The target is translation initiation factor IF-3 from Bacillales.

Target sequence: MNEAIQSKVVRLVSDSGQQVLPTAQALNMAIEMGLDLVQINESDPPVCKILDSGKYKFELQKKEKQNKQNQKIIVTKEIRLSITIDENDFQTKVKSAITFLTKGYHVKVSVRFRGREITHSKIGEELLAHFCQEVSHLVNSKTEAILQGRVLSILLKP

Starting minibinder: SERARRLRILQAIRDYRMDYNDLRSDFATSLRQADDEAEIAMAKRNYREEMRDLREVFLEDLAAA

Computed backbone of the complex, before any changes:
Amino acid sequence: MNEAIQSKVVRLVSDSGQQVLPTAQALNMAIEMGLDLVQINESDPPVCKILDSGKYKFELQKKEKQNKQNQKIIVTKEIRLSITIDENDFQTKVKSAITFLTKGYHVKVSVRFRGREITHSKIGEELLAHFCQEVSHLVNSKTEAILQGRVLSILLKP
Amino acid sequence: SERARRLRILQAIRDYRMDYNDLRSDFATSLRQADDEAEIAMAKRNYREEMRDLREVFLEDLAAA
Repeated sequence: MNEAIQSKVVRLVSDSGQQVLPTAQALNMAIEMGLDLVQINESDPPVCKILDSGKYKFELQKKEKQNKQNQKIIVTKEIRLSITIDENDFQTKVKSAITFLTKGYHVKVSVRFRGREITHSKIGEELLAHFCQEVSHLVNSKTEAILQGRVLSILLKP
Repeated sequence: SERARRLRILQAIRDYRMDYNDLRSDFATSLRQADDEAEIAMAKRNYREEMRDLREVFLEDLAAA
């Protein structure tokens, strides 16, 4: 802010446009207006605005708080199954999926084929179907199984 | 034929390298996304299991070459 700005040149942005000028000149303009020169980013040259720094700080805090409150971020957790998974590990992963679905997370369940396993993709499809059956009571919708490269996956939505 | 065997060996090495890099990346991602110690433990267990399976498949592919 103001004299703390390290760059010799700034990009001064306003409602009417922007211009690149010496930091000292931009600072003088802010002083004449009775306001502050505030650095907005770390660009080269850094973008600055002439504004009331107290209002700006308050508006940033309000925007950040509102974004956290209003932004709906869908969290997706991935659960991976080995073609050779044993029953104990399978049930452990089912339990994890139940936990994630109960928390409202989307769950991507995938099988990665290694080496010659890709020639037996039917086994992977059956494994995914069996997994989905175990958690079906918590799933409102799911995608069809999608093979991308060597990874067969589905997305489960609570 | 000797050429066919070499090609199968090269493919196995490429598959192993690709899968190894993917497992390392997936493990790092799982750790970043973990919310508690139980999820961290699950990520570590999955990584160990997947690395063991990768080594077994790689050795089988080499033996079959």

Nothing was measured in the lab: the structures and the effect of each mutation are all computational predictions.

## Candidate 1: D19W

With D19W, in helix 1 of the binder, the design ranked lower than the starting sequence. Neither could be placed reliably on the target, so no contact explained why the bulky indole did worse than the small acid. D19 stayed.

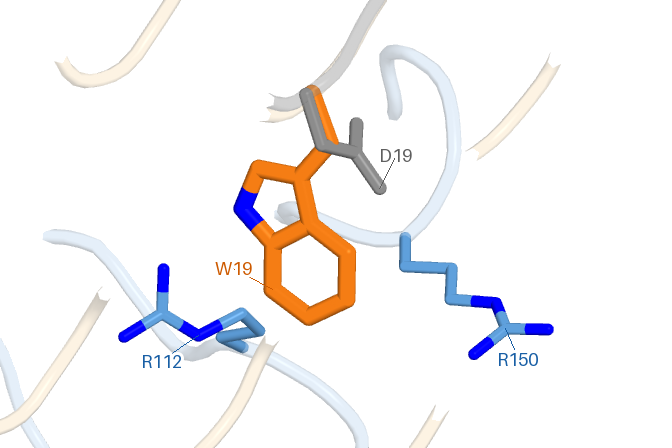
D19W near target R112 and R150, with the old binder laid onto the new pose, the old side chain in gray, the new one in orange and target residues in blue. Each close-up shows one of several predicted models, with close polar atoms joined by dashes; the text follows the consensus of the predictions, so the two can differ.

## Candidate 2: L23T

L23T, one turn further along helix 1, raised the predicted affinity. The leucine version had no dependable binding mode, whereas the threonine formed a hydrogen bond to target R114. A hydroxyl offers arginine a polar partner that leucine cannot, which may have helped settle the binder in place. This candidate became the parent for the next mutation.

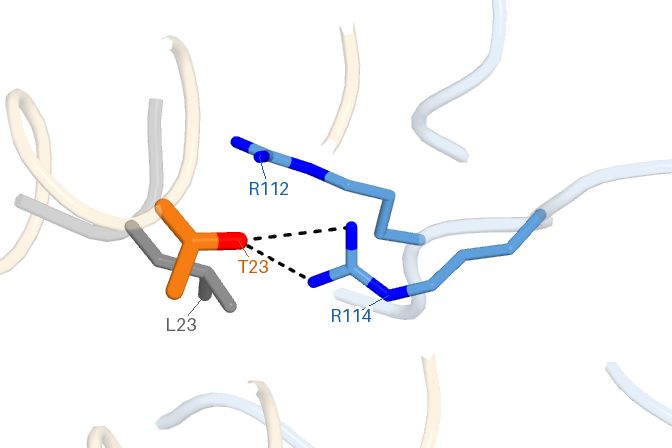
L23T with target R112 and R114.

## Candidate 3: E60Y

In helix 2, E60Y left the ranking about where it was. The glutamate had only grazed target R116, and the tyrosine found no lasting partner, suggesting that the position contributed little. Binder E39 also stopped packing against target K77, at no evident cost. The parent kept E60.

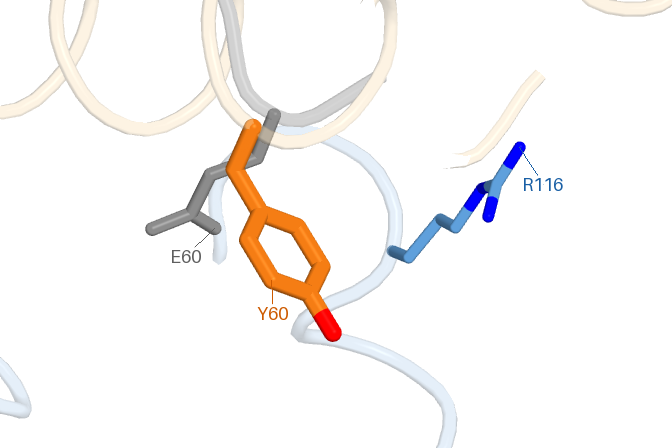
E60Y beside target R116.

## Candidate 4: L54V

The helix 2 mutation L54V came out ahead in the prediction. Both side chains rested against target R114, and the new contacts appeared on the other helix: binder D15 packed against target G115, binder D19 hydrogen-bonded to that glycine's backbone, and binder M18 met target R150.

The shorter valine may have let helix 1 sit more closely against these loops. That apparently outweighed losing the packing of binder E39 against target F100 and the salt bridge from binder D61 to target R116. L54V was carried forward.

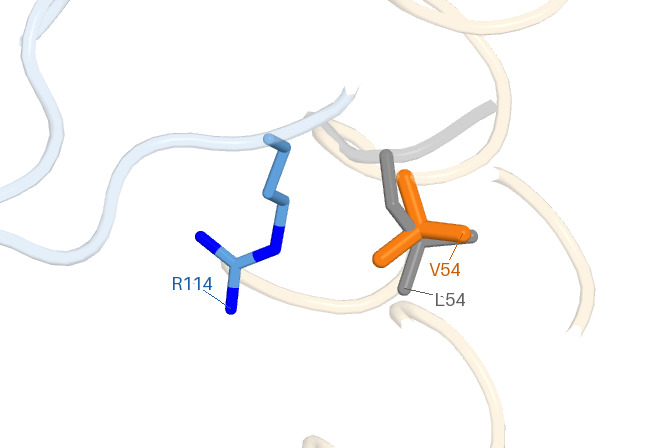
L54V and target R114, with the old binder laid onto the new pose.

## Candidate 5: K44R

Predicted affinity was essentially unchanged by K44R in helix 2. The mutation preserved the positive charge, and neither side chain held a consistent contact with the target. The pose shifted and binder E50 no longer lay against target R114, but neither change showed in the ranking. K44 was retained.

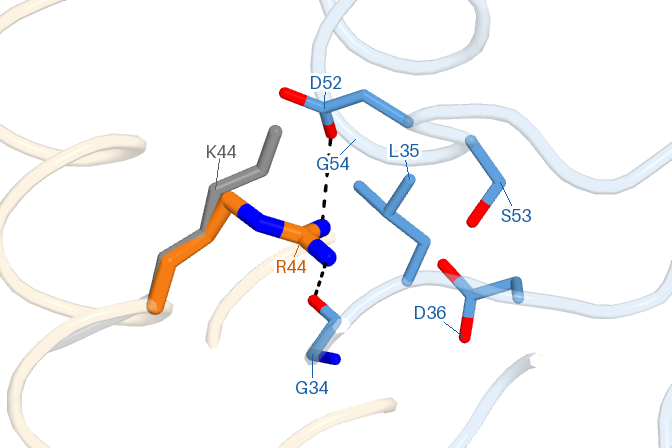
K44R with target G34, L35, D36, D52, S53 and G54, the old binder laid onto the new pose.

## Candidate 6: T29R

The modelled interaction got stronger with T29R in helix 1. Threonine had made no persistent contact, while the longer arginine reached target E78 and formed a salt bridge, despite coming close to the like charge of target R80. Nearby, binder D26 gained packing against target R80, and binder Q33 a backbone hydrogen bond with target K77.

Helix 2 gave up some contacts in exchange: the packing of E39 against target K77 and of E50 against target R114, and the salt bridge from E49 to target K93. The new charge pair was probably the main benefit, and T29R joined the parent.

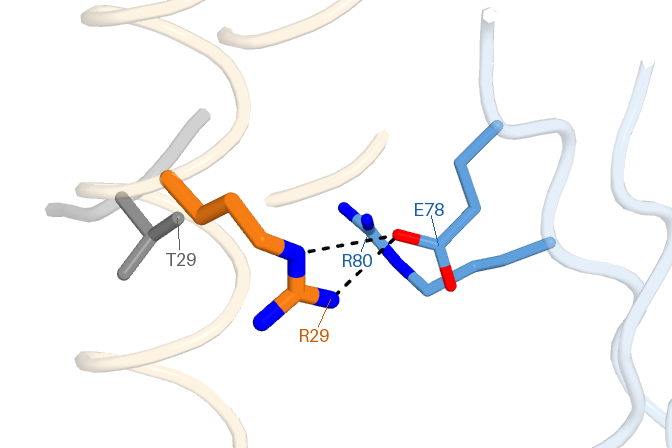
T29R with target E78 and R80.

## Candidate 7: E39F

E39F, near the start of helix 2, ranked far lower than the parent. In that parent, the glutamate formed a salt bridge with target K77 and leaned against target F100. Phenylalanine might seem a natural neighbour for another aromatic ring, but it removed the charge, and the binder no longer had a reliable placement. The mutation was dropped.

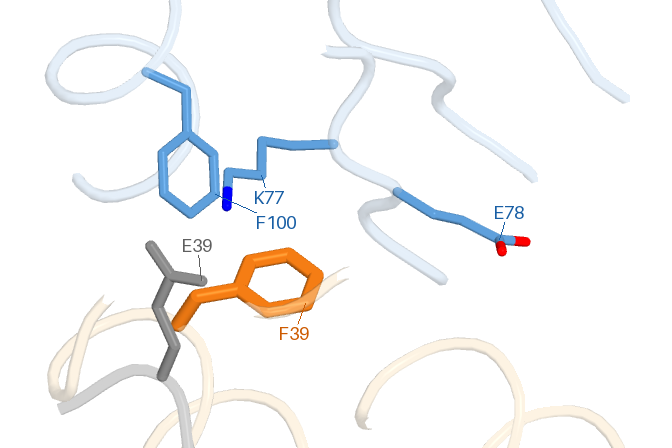
E39F with target K77, E78 and F100.

## Candidate 8: E39Y

At the same position, E39Y underperformed in silico by a wide margin. Tyrosine kept the contact with target F100 but could not replace the salt bridge to target K77, which suggested that charge mattered more than packing here.

Farther away, binder D19 traded its hydrogen bond to target G115 for a salt bridge with target R150, and binder D15 and V57 lost their packing against target G115 and E117, respectively. E39 stayed.

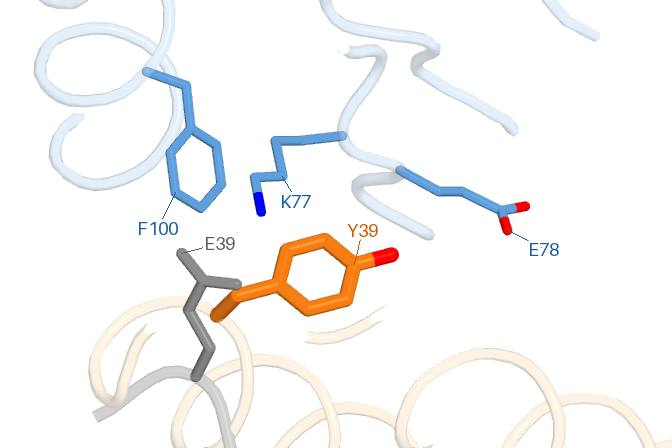
E39Y with target K77, E78 and F100.

## Candidate 9: T23G

Predicted affinity fell sharply with T23G in helix 1. Removing the side chain removed its hydrogen bond to target R114, and glycine also tends to destabilize helices, so both effects may have contributed. Binder V57 and D61 lost their respective contacts with target E117 and the backbone of target R116. A new salt bridge from binder D19 to target R150 did not compensate, and T23 was kept.

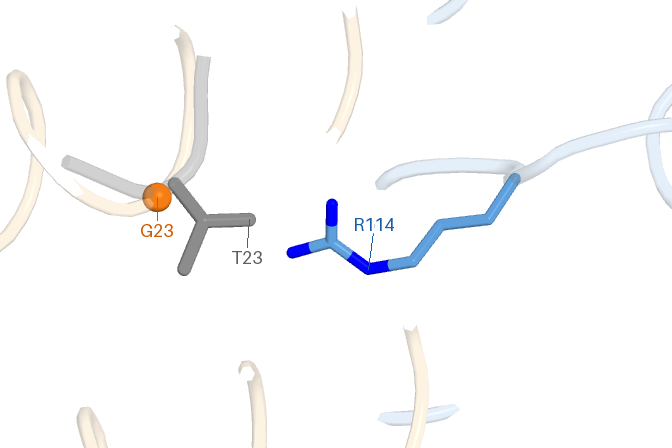
T23G beside target R114.

## Candidate 10: S30I

S30I, also in helix 1, came out far behind in the prediction. Serine had hydrogen-bonded to target R80, whereas isoleucine merely brushed target E78. A larger, nonpolar group was probably a poor fit for this charged strand surface.

Binder D26 and E50 gained salt bridges to target R80 and R114, respectively, while binder V57 came away from target E117 and binder D61 lost its hydrogen bond to target R116. The parent retained S30.

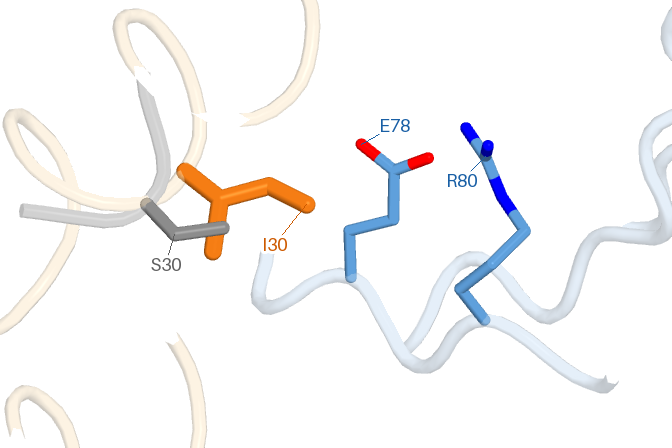
S30I with target E78 and R80.

## Candidate 11: V54Q

V54Q in helix 2 made the modelled interaction much weaker. Where valine had packed against target R114, glutamine made only glancing contact with that residue and target R112.

The disturbance reached helix 1, where T23 switched its hydrogen bond from target R114 to R112, D22 lost its salt bridge to target R112, and D19 left target G115 for R150. Binder N46 gained a hydrogen bond to target K93. The longer, flexible side chain seemed to upset the arrangement around the arginines, and it was not adopted.

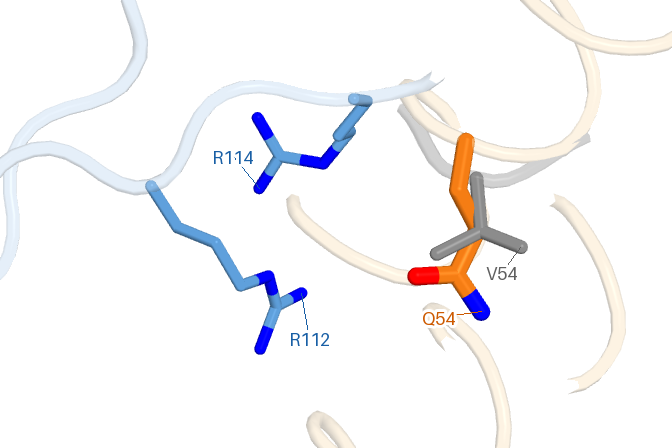
V54Q with target R112 and R114.

## Candidate 12: D22E

Lengthening a helix 1 acid through D22E lowered the predicted affinity. Both residues packed against target R112 and formed a salt bridge with it, and binder D19 even gained a salt bridge to target R150. The contacts therefore did not explain the drop, although glutamate's extra flexibility could have played a part. D22 remained.

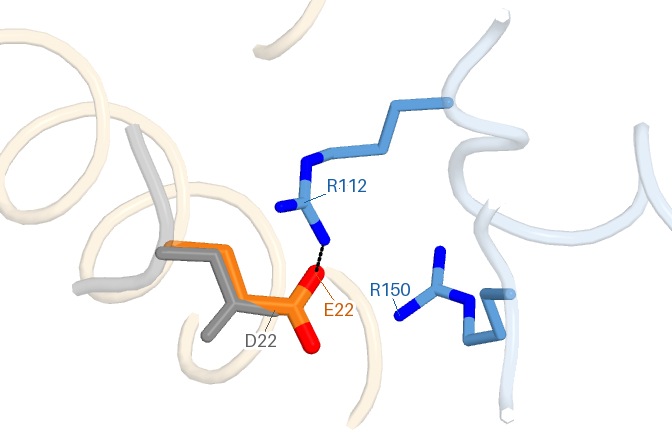
D22E with target R112 and R150.

## Candidate 13: V54Y

The candidate carrying V54Y ranked far lower than the parent. Valine's packing against target R114 gave way to a complex too uncertain to interpret. Since leucine and glutamine had also done worse than valine, the likeliest reading was that this helix 2 position had no room for a ring. Valine stayed.

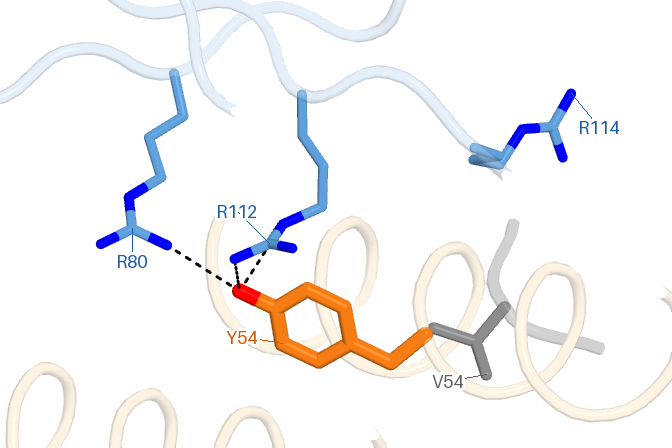
V54Y with target R80, R112 and R114.

## Candidate 14: E50Y

With E50Y, in the middle of helix 2, the design badly underperformed in silico. The glutamate had formed a salt bridge with target R80, and the tyrosine variant could not be positioned with any confidence. Lost charge, added bulk or both could have been responsible. E50 was kept.

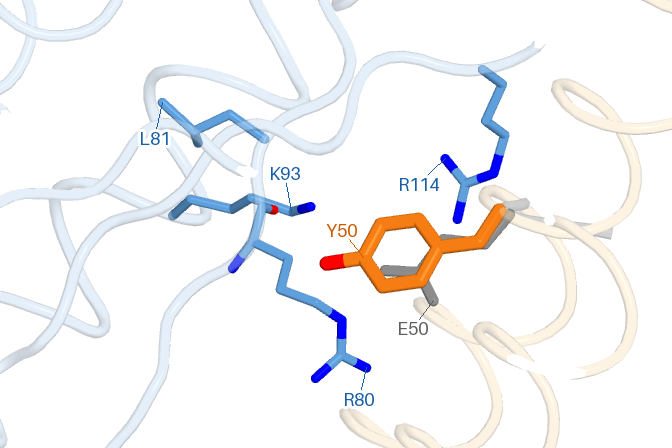
E50Y with target R80, L81, K93 and R114, the variant laid onto the parent's pose.

## Candidate 15: D61G

D61G, near the end of helix 2, finished about level with the parent. The aspartate had packed against target R116 and hydrogen-bonded to its backbone. Glycine did neither, and binder V57 also lost contact with target E117.

These contacts thus looked dispensable, so their loss probably did not account for the large drops with T23G and S30I. The parent kept D61.

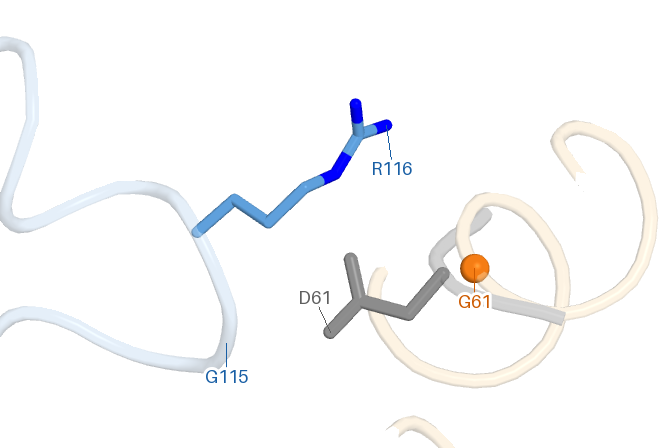
D61G with target G115 and R116.

## Candidate 16: N46D

N46D in helix 2 outperformed the parent in silico. Asparagine had only skimmed target R80 and K93, while aspartate formed a salt bridge with that lysine. Binder E50 also regained its packing against target R114. Because the two side chains are almost the same size, the gain most likely came from placing a negative charge beside basic residues. N46D was carried forward.

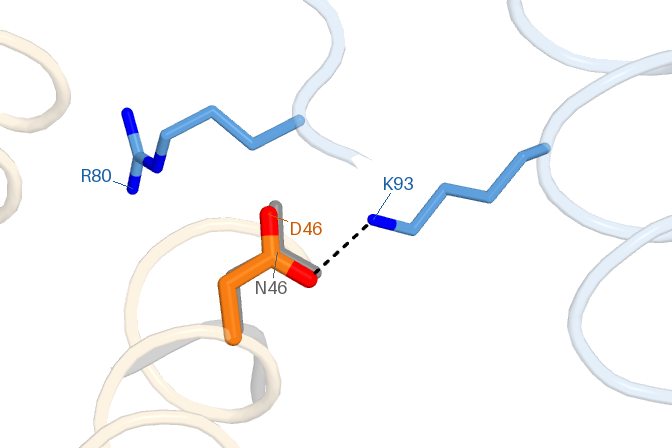
N46D with target R80 and K93.

## Candidate 17: E39D

Shortening the acid with E39D made no appreciable difference to predicted affinity. Aspartate preserved the salt bridge to target K77 but not the packing against target F100, and binder Q33 lost its backbone hydrogen bond with target K77. Together with the two aromatic mutations, this pointed to negative charge as the main requirement at position 39. The parent retained E39.

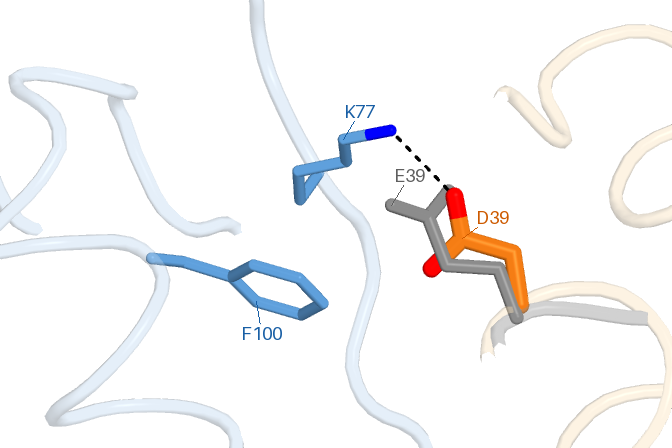
E39D with target K77 and F100.

## Candidate 18: V54T

V54T ranked about the same as the parent. Threonine, which closely matches valine in shape, replaced the packing against target R114 with a hydrogen bond. Polarity was therefore tolerated, and the feature separating these two residues from leucine, glutamine and tyrosine appeared to be a compact, beta-branched side chain. V54 stayed.

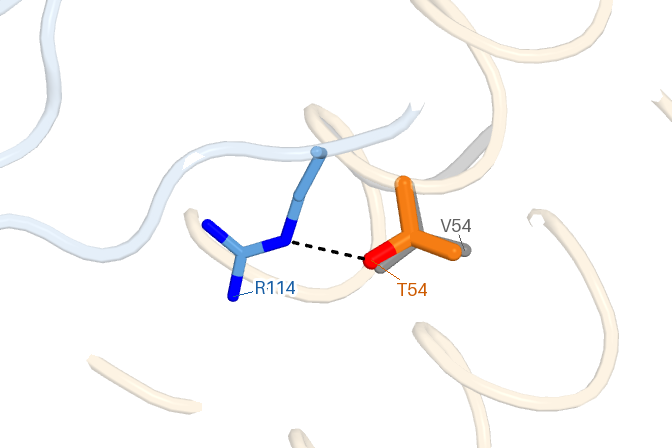
V54T beside target R114.

## The final design

The best design was candidate 16, which combined L23T, T29R, N46D and L54V. It ranked far higher than the starting sequence, and its interface was predicted with confidence.

Final sequence: SERARRLRILQAIRDYRMDYNDTRSDFARSLRQADDEAEIAMAKRDYREEMRDVREVFLEDLAAA

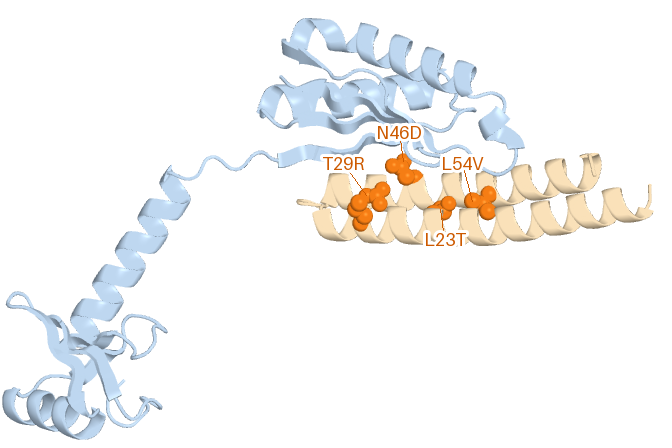
The whole final complex, with the target in pale blue, the binder in pale orange and the side chains that differ from the start as orange spheres.

## What the predictions favored

This face of IF-3 was rich in arginine and lysine, and the predictions favored a binder with well-placed acids. These were D22 against target R112, glutamate or aspartate at 39 against target K77, D46 against target K93 and E50 against target R80. Binder D19, which met the backbone of target G115, was preferred to tryptophan, though that comparison rested on uncertain poses. A positive charge helped at binder position 29, where arginine could reach target E78.

Small side chains did best at three other binder positions facing arginines: threonine at 23 and valine or threonine at 54, both beside target R114, and serine at 30 beside target R80. Binder positions 44, 60 and 61 each tolerated the one mutation tried.

The predictions disfavored aromatic rings in place of the acids at 19, 39 and 50, longer side chains at 22 and 54, and replacements lacking a hydroxyl at 23 and 30. Extra salt bridges elsewhere appeared in several low-ranking candidates, so they were no substitute for a good fit at these positions.